Designing a minibinder against a HEPN domain-containing protein

The target was a HEPN domain-containing protein from Candidatus Gottesmanbacteria.

Target sequence: MKPHDDIRPTAAHRWIEKAQRHYATAMLNHHHGGYRDTTCYFAHQTVEIGLKGFLVAKDIRFPRVHVLPQLLTLCVRADDDFRQFGDGCVALNRYYIEEKYPLDTPVDHTEQDVEEALKISGEILDFIKKKLSP

Starting binder: SRAEEIIEEFKELVERLKKIGKEEYAEDLEDAIYSFEDFLKNAKNEEDREFYEKMYFALFLLIIIYLLR

Folding the sequences together gives this model.
């Protein structure tokens, strides 16, 4: 069914709500001494889902993507302000790759990595929410 | 030139990944190459090209770090 314009904001809202739940999960895991790689994974997922939500809100189609840099570049073409998150998305993507493709001798995330991931993902999600607020 | 070097490095890495049985990684990298080429073709200006190069070069380095150790 072809959505109306008002359906577009509703669809984006569902994506943003899902991103918020992933961020809340990351924060909960961190605050209760949970595994660092899990916290970083959910932080990465927060941004992936949030960026997809922004693209949905702008009626921009995106292919199946595996990395945050690809999603971010689509967002930059729609709104140049997203450039500020380039370094952040690269950092978060590193955490995802490490989780998805673990080494035979895995490298544990540092406490600094976790705090950076939470800071970056929270900032990006808040930015997206602000961009989508009237 | 720099973009061409990045693309050639990615293509070579795809073949190496296939040879060692890491097909999922090879498919991810093939998708990245396609996406990179598409963004470069449609870049508005040099600032866009530099941003795309920065983003995709970072991906290449991460894959090398985890694959070649």
């Amino acid at each position: 069914m072809k959505p109306h314009d008002d359906i577009r904001p509703t669809a984006a809202h569902r994506w943003i709500e899902k991103a918020q739940r992933h961020y809340a999960t990351a924060m909960l895991n961190h605050h209760h001494g949970g595994y660092r790689d899990t916290t970083c994974y959910f932080a990465h997922q927060t941004v992936e889902i949030g960026l997809k939500g922004f693209l949905v809100a702008k009626d921009i189609r995106f292919p199946r993507v595996h990395v945050l840099p690809q999603l971010l570049t689509l967002c930059v073409r729609a709104d140049d302000d997203f450039r500020q998150f380039g370094d952040g998305c690269v950092a978060l993507n590193r955490y995802y790759i490490e989780e998805k493709y673990p080494l035979d001798t895995p490298v544990d995330h540092t406490e600094q990595d976790v705090e950076e991931a939470l800071k970056i993902s929270g900032e990006i999600l808040d930015f997206i929410k602000k961009k989508l607020s009237p | 030139s720099r973009a061409e070097e990045i693309i050639e490095e990615f293509k070579e890495l795809v073949e190496r990944l296939k040879k060692i049985g890491k097909e999922e990684y090879a498919e991810d990298l093939e998708d990245a190459i396609y996406s990179f080429e598409d963004f470069l073709k449609n870049a508005k200006n040099e600032e866009d090209r530099e941003f795309y190069e920065k983003m995709y070069f970072a991906l290449f380095l991460l894959i090398i770090i985890y694959l070649l150790r």

All structures and binding effects here, however plausible, were computed rather than measured.

1. The first edit was Phe39→Ala, in binder helix 2. The starting design had no reliable docking position, so Phe39's contacts were unknown. The edit appeared to boost predicted binding, and this variant became the incumbent, the best design so far. Ala39 only grazed target Arg77, suggesting that the benefit lay in removing bulk.

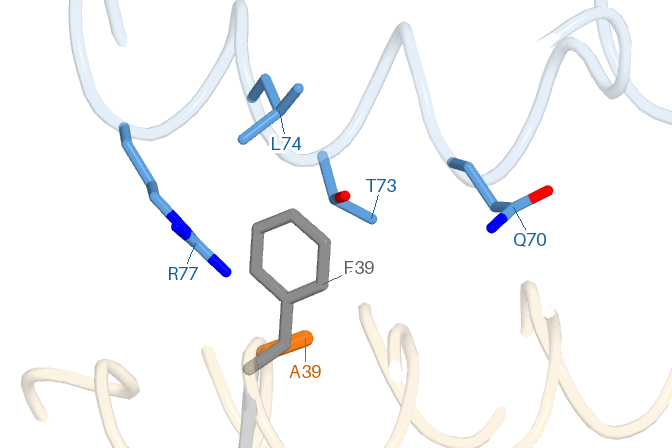
Phe39→Ala near target Gln70, Thr73, Leu74 and Arg77, with the old side chain gray, the new one orange and target residues blue. These views use one predicted model apiece and draw its polar contacts as dashes; the description keeps to bonds found in a majority of the models.

2. Ala58→Ile changed a helix 3 residue that rested against target Val90. In predicted binding, it was a step backward from the incumbent. The binder no longer docked convincingly, perhaps because the branched side chain was too large for this spot.

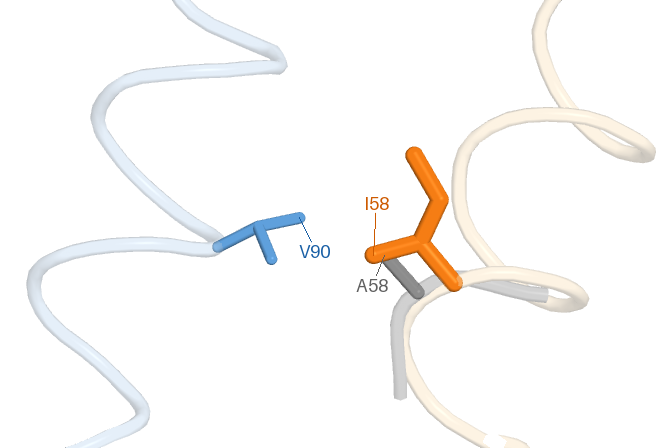
Ala58→Ile beside target Val90.

3. Met55→Ser replaced a helix 3 side chain touching target Pro69, Leu72, Gly86 and Val90. In the model, the variant looked like a worse binder than the incumbent. Its placement became uncertain, probably because small, polar serine could not cover this nonpolar patch.

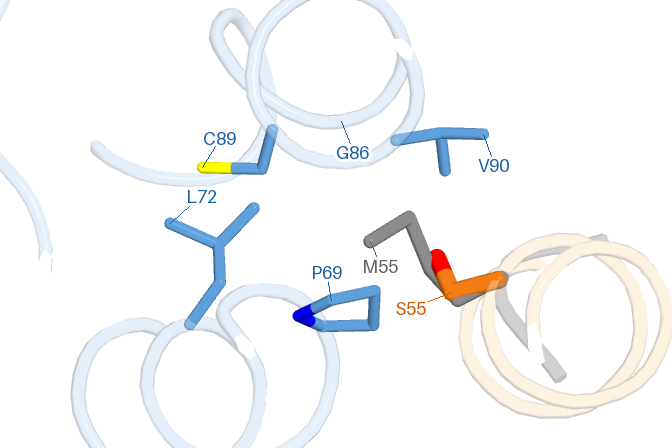
Met55→Ser among target Pro69, Leu72, Gly86 and Val90.

4. Leu62→Gln altered a helix 3 residue lying against target Arg94 and Ile97. Predicted affinity came out far ahead, making this the new incumbent. Gln62 kept both contacts and hydrogen-bonded to target Asn93 and the Val90 backbone, which leucine's side chain could not do. Elsewhere, binder Asp31, Glu47 and Tyr56 gained polar links to target Gln70, Arg83 and Thr73, respectively, so the whole interface may have settled.

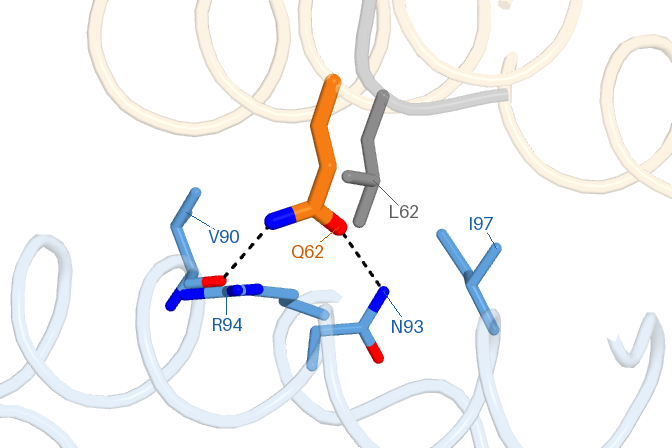
Leu62→Gln with target Val90, Asn93, Arg94 and Ile97.

5. Tyr25→Met, in helix 2, came with Tyr52→Phe, in helix 3. Tyr25 had touched target Tyr101, and Tyr52 had touched target Thr73 and Val76. The pair raised predicted affinity and was carried forward. Both positions kept their partners, and Met25 added a backbone hydrogen bond to Tyr101, although binder Glu24 and Asp28 stopped leaning on that ring. The hydroxyls seemed dispensable, but neither edit could be credited alone.

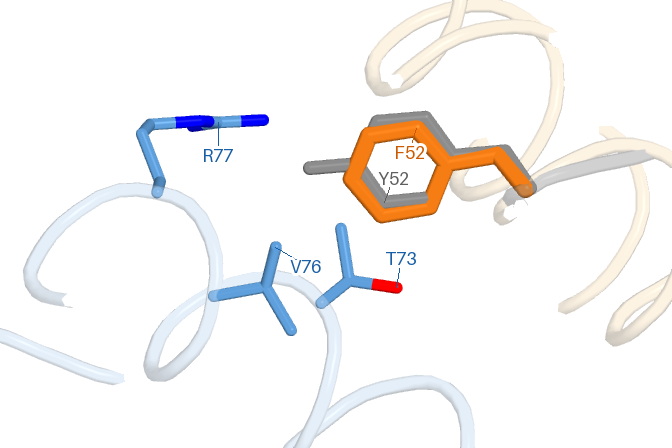
Tyr52→Phe near target Thr73, Val76 and Arg77.

6. Phe51→Gln replaced a helix 3 ring that contacted target Val76, Arg83 and Gly86. The variant behaved in the model as a severely compromised binder. Gln51 hydrogen-bonded to Arg83 but left Val76 and Gly86, and binder Glu47 lost its salt bridge to Arg83. New hydrogen bonds apparently could not replace the ring's broad nonpolar coverage.

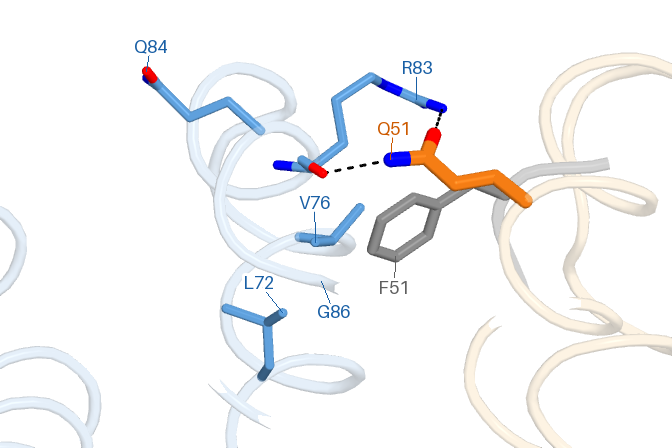
Phe51→Gln with target Leu72, Val76, Arg83 and Gly86.

7. This variant combined Glu24→Lys, Asp28→Glu and Met55→Phe. In helix 2, Glu24 and Asp28 had hydrogen-bonded to target Tyr101, and Asp28 had also paired with target Lys100; Met55 had touched target Pro69 and Gly86. The edits appeared to compromise predicted binding badly. All three new residues added contacts, with Phe55 reaching target Leu72 and Val90, but binder Ser35 lost its bond to target Gln70 and binder Leu59 left target Val67. The larger side chains may have displaced their neighbors, though the culprit was not isolated.

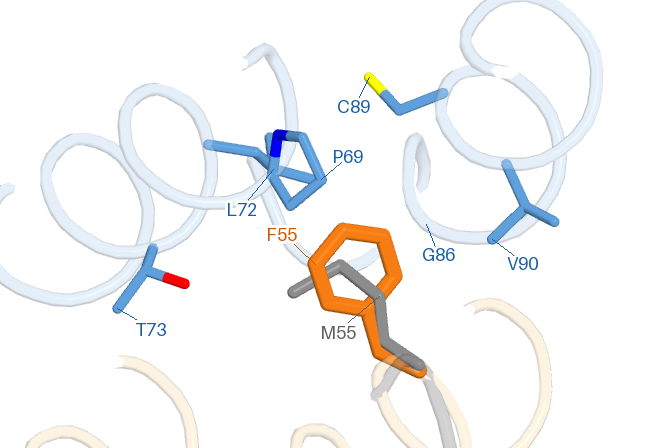
Met55→Phe among target Pro69, Leu72, Gly86 and Val90.

8. Ala39→Gln revisited a residue in faint contact with target Thr73 and Arg77. In predicted binding, it fell short of the incumbent. Gln39 hydrogen-bonded to both, but the binder lost the Met25 bond to target Tyr101, the Asp28 salt bridge to target Lys100 and the Asn42 contact with Arg77. As with phenylalanine, a larger residue here seemed to disturb the fit of helix 2.

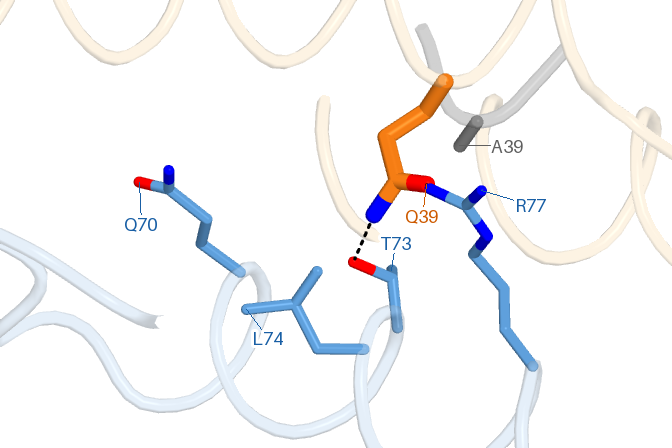
Ala39→Gln near target Gln70, Thr73, Leu74 and Arg77.

9. Asp31→Ser, Ala32→Ile and Asp48→Gln came together. Asp31 and Ala32, in helix 2, had only brushed target Gln70, while Asp48, in helix 3, had paired with target Arg83 but sat near the like-charged target Asp80. The variant looked like a better binder in the model and became the incumbent. Ser31 hydrogen-bonded to Gln70, Ile32 met Gln70 and target Val67, and Gln48 touched target Val76 and hydrogen-bonded to Asp80. Relieved repulsion and a closer hold on Gln70 may together have outweighed the loss of several salt bridges.

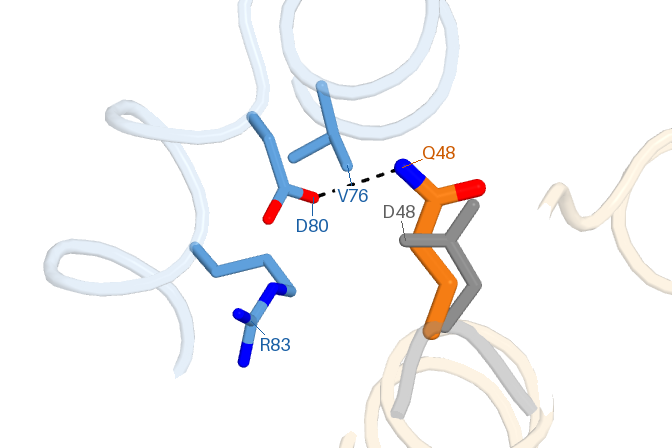
Asp48→Gln with target Val76, Asp80 and Arg83.

10. Glu47→Asp and Gln62→Trp both lay in helix 3. Glu47 had formed a salt bridge with target Arg83, while Gln62 had hydrogen-bonded to target Val90 and Asn93 and touched Arg94. Predicted affinity came out about even, and the incumbent stayed. The shorter Asp47 scarcely reached Arg83, and Trp62 lay against Arg94 and target Ile97 without those hydrogen bonds. The ring's broad surface may have offset the lost polar links.

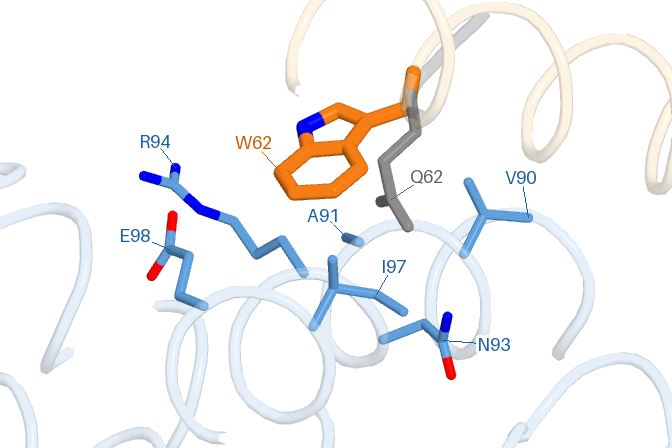
Gln62→Trp near target Val90, Asn93, Arg94 and Ile97.

11. Ser31→Glu, Met55→Lys and Ala58→Val changed residues engaging target Gln70, Pro69 and Val90, respectively. Introducing them lowered predicted affinity sharply. Glu31 let go of Gln70, Lys55 left Pro69 for a salt bridge with target Asp87, and Val58 still touched Val90. Binder residues 24 and 25 also lost their backbone bonds to target Tyr101. A charge at the nonpolar patch and a looser helix 2 were both plausible causes.

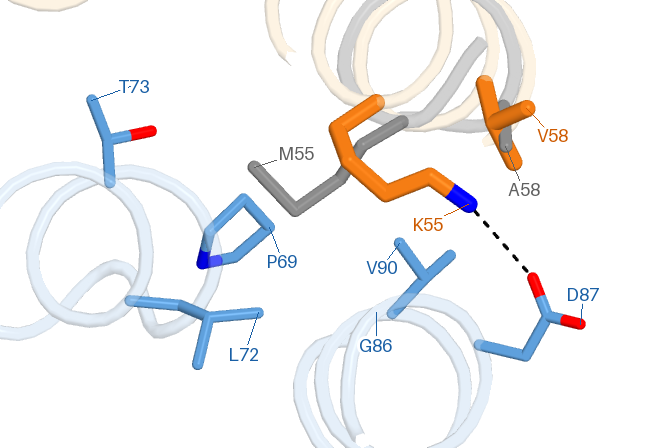
Met55→Lys and Ala58→Val with target Pro69, Gly86, Asp87 and Val90.

12. This variant carried Ser35→His, Glu47→His and Arg69→Tyr. Ser35, in helix 2, had hydrogen-bonded to target Gln70, Glu47 had paired with target Arg83, and the terminal Arg69 had touched target Leu103. It behaved in the model as a much weaker binder. His35 shifted to target Pro63, His47 traded the salt bridge for a hydrogen bond, and Tyr69 found no stable partner. Binder Ser31 also lost its backbone bond to Gln70, hinting that histidine was too bulky at position 35, though any of the edits could have contributed.

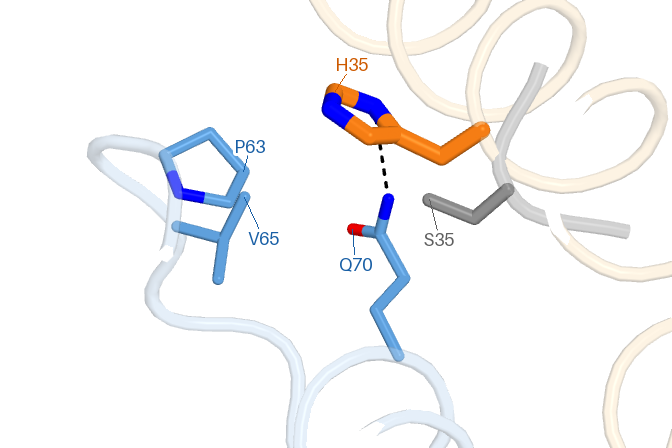
Ser35→His near target Pro63, Val65 and Gln70.

13. Ser31→Ala was paired with Leu59→Val. Ser31 had hydrogen-bonded to target Gln70, and Leu59, in helix 3, had covered target Val67 and Pro69. The edits appeared to weaken predicted binding. Val59 kept both partners, but Ala31 made no lasting contact, binder Ile32 left Gln70, and the backbone bonds to target Tyr101 disappeared. Losing the serine hydroxyl was a likely cause, although the shorter valine could not be excluded.

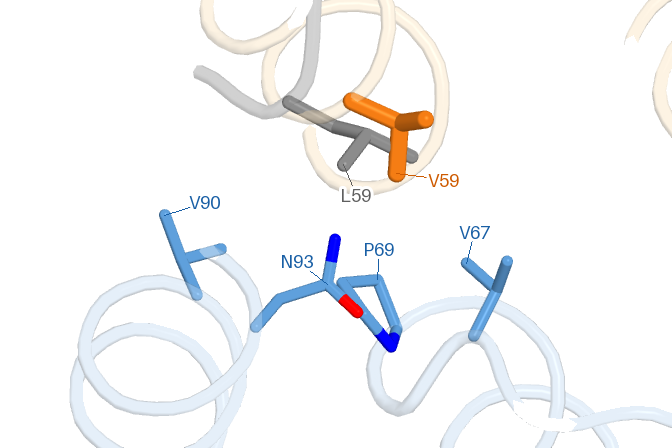
Leu59→Val with target Val67, Pro69, Val90 and Asn93.

14. Asp28→Thr, Ile32→Val and Met55→Leu came next. Asp28 had hydrogen-bonded to target Tyr96 and Tyr101, Ile32 had touched target Val67 and Gln70, and Met55 had touched target Pro69. In predicted binding, the variant improved on the incumbent and replaced it. Thr28 kept only Tyr101 and Val32 only Gln70, while Leu55 spanned target Pro69, Leu72 and Gly86. Leucine's fit may have helped, but it was not tested alone. The backbone bonds from binder residues 24 and 25 to Tyr101 vanished here too, so they were apparently not essential.

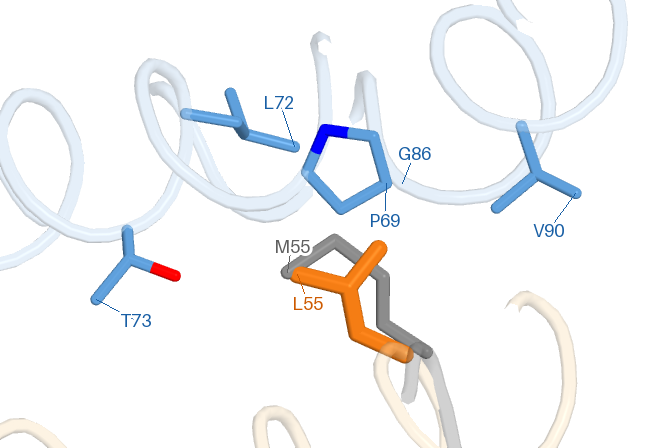
Met55→Leu among target Pro69, Leu72, Gly86 and Val90.

15. Asp38→Glu and Lys44→Leu changed two partners of target Arg77. Asp38, in helix 2, had formed a salt bridge with it, and Lys44, in the following loop, had hydrogen-bonded to its backbone. In the model, the variant looked neither better nor worse, and it was not kept. Neither new residue held a target contact, suggesting that these links contributed little.

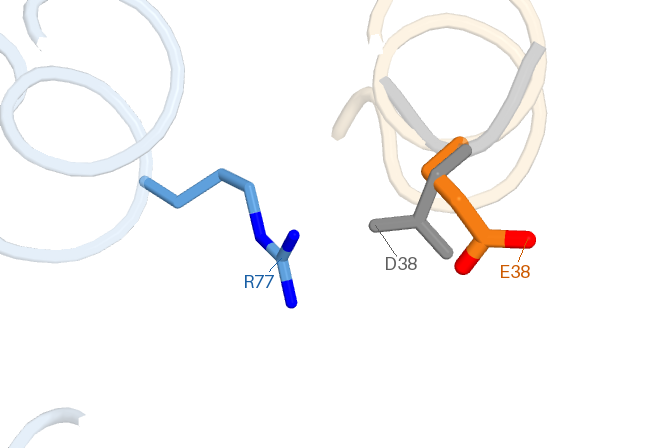
Asp38→Glu beside target Arg77.

16. Leu55→Tyr and Tyr56→Asp altered neighbors in helix 3. Leu55 had covered target Pro69, Leu72 and Gly86, and Tyr56 had hydrogen-bonded to target Thr73. Predicted affinity came out far behind the incumbent's. Tyr55 left Pro69 and Leu72, touching target Val90 and hydrogen-bonding to target Asp87, while Asp56 made no persistent contact. Uncovering the nonpolar patch and losing the Thr73 bond could each have hurt.

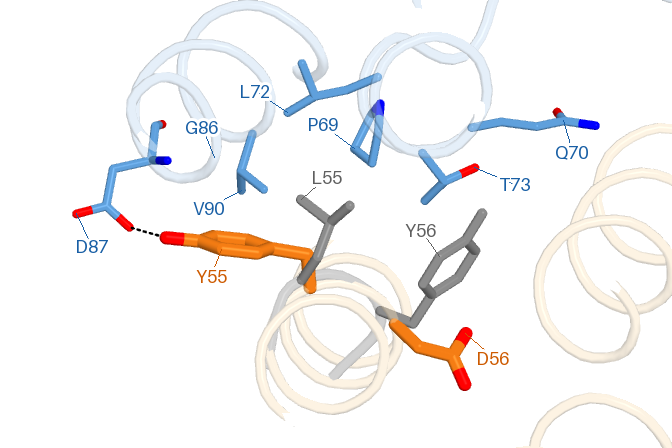
Leu55→Tyr and Tyr56→Asp near target Pro69, Leu72, Thr73, Asp87 and Val90.

The best design overall was variant 14, which had a confidently modelled interface and was predicted to bind far better than the start. It carried Tyr25→Met, Asp28→Thr, Asp31→Ser, Ala32→Val, Phe39→Ala, Asp48→Gln, Tyr52→Phe, Met55→Leu and Leu62→Gln.

Final binder: SRAEEIIEEFKELVERLKKIGKEEMAETLESVIYSFEDALKNAKNEEQREFFEKLYFALFLQIIIYLLR

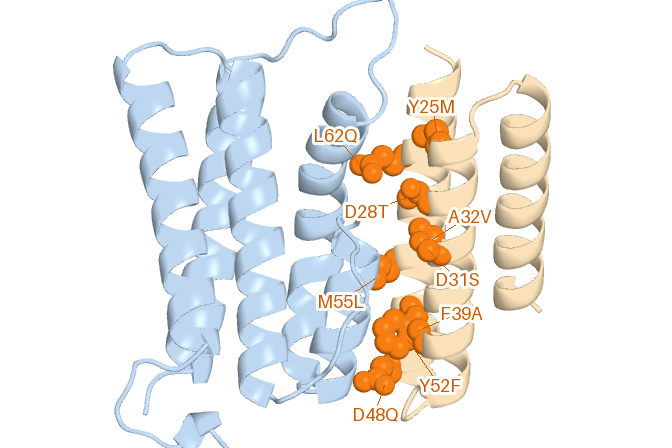
The final complex, with the target pale blue, the binder pale orange and side chains that differ from the start as orange spheres.

The predictions favored a nonpolar core on binder helix 3: Phe51 and Phe52 around target Val76, a medium-sized aliphatic residue at 55 over target Pro69 and Leu72, a small Ala58 against target Val90, and Leu59 on target Val67. Around that core they favored mostly neutral hydrogen-bonding groups: Gln62 at target Asn93, Gln48 at target Asp80, Tyr56 at target Thr73, and small serines at 31 and 35 for target Gln70. Binder Met25, Thr28 and Tyr66 met target Tyr101, and Glu47 paired with target Arg83, though many of these preferences rested on combined edits or contacts alone.

The predictions disfavored bulk at binder positions 39 and 58, glutamine at 51 and serine at 55. Variants with a charged or aromatic residue at 55 also fared poorly. Extra hydrogen bonds and salt bridges were generally not favored when they came at the cost of the core's fit.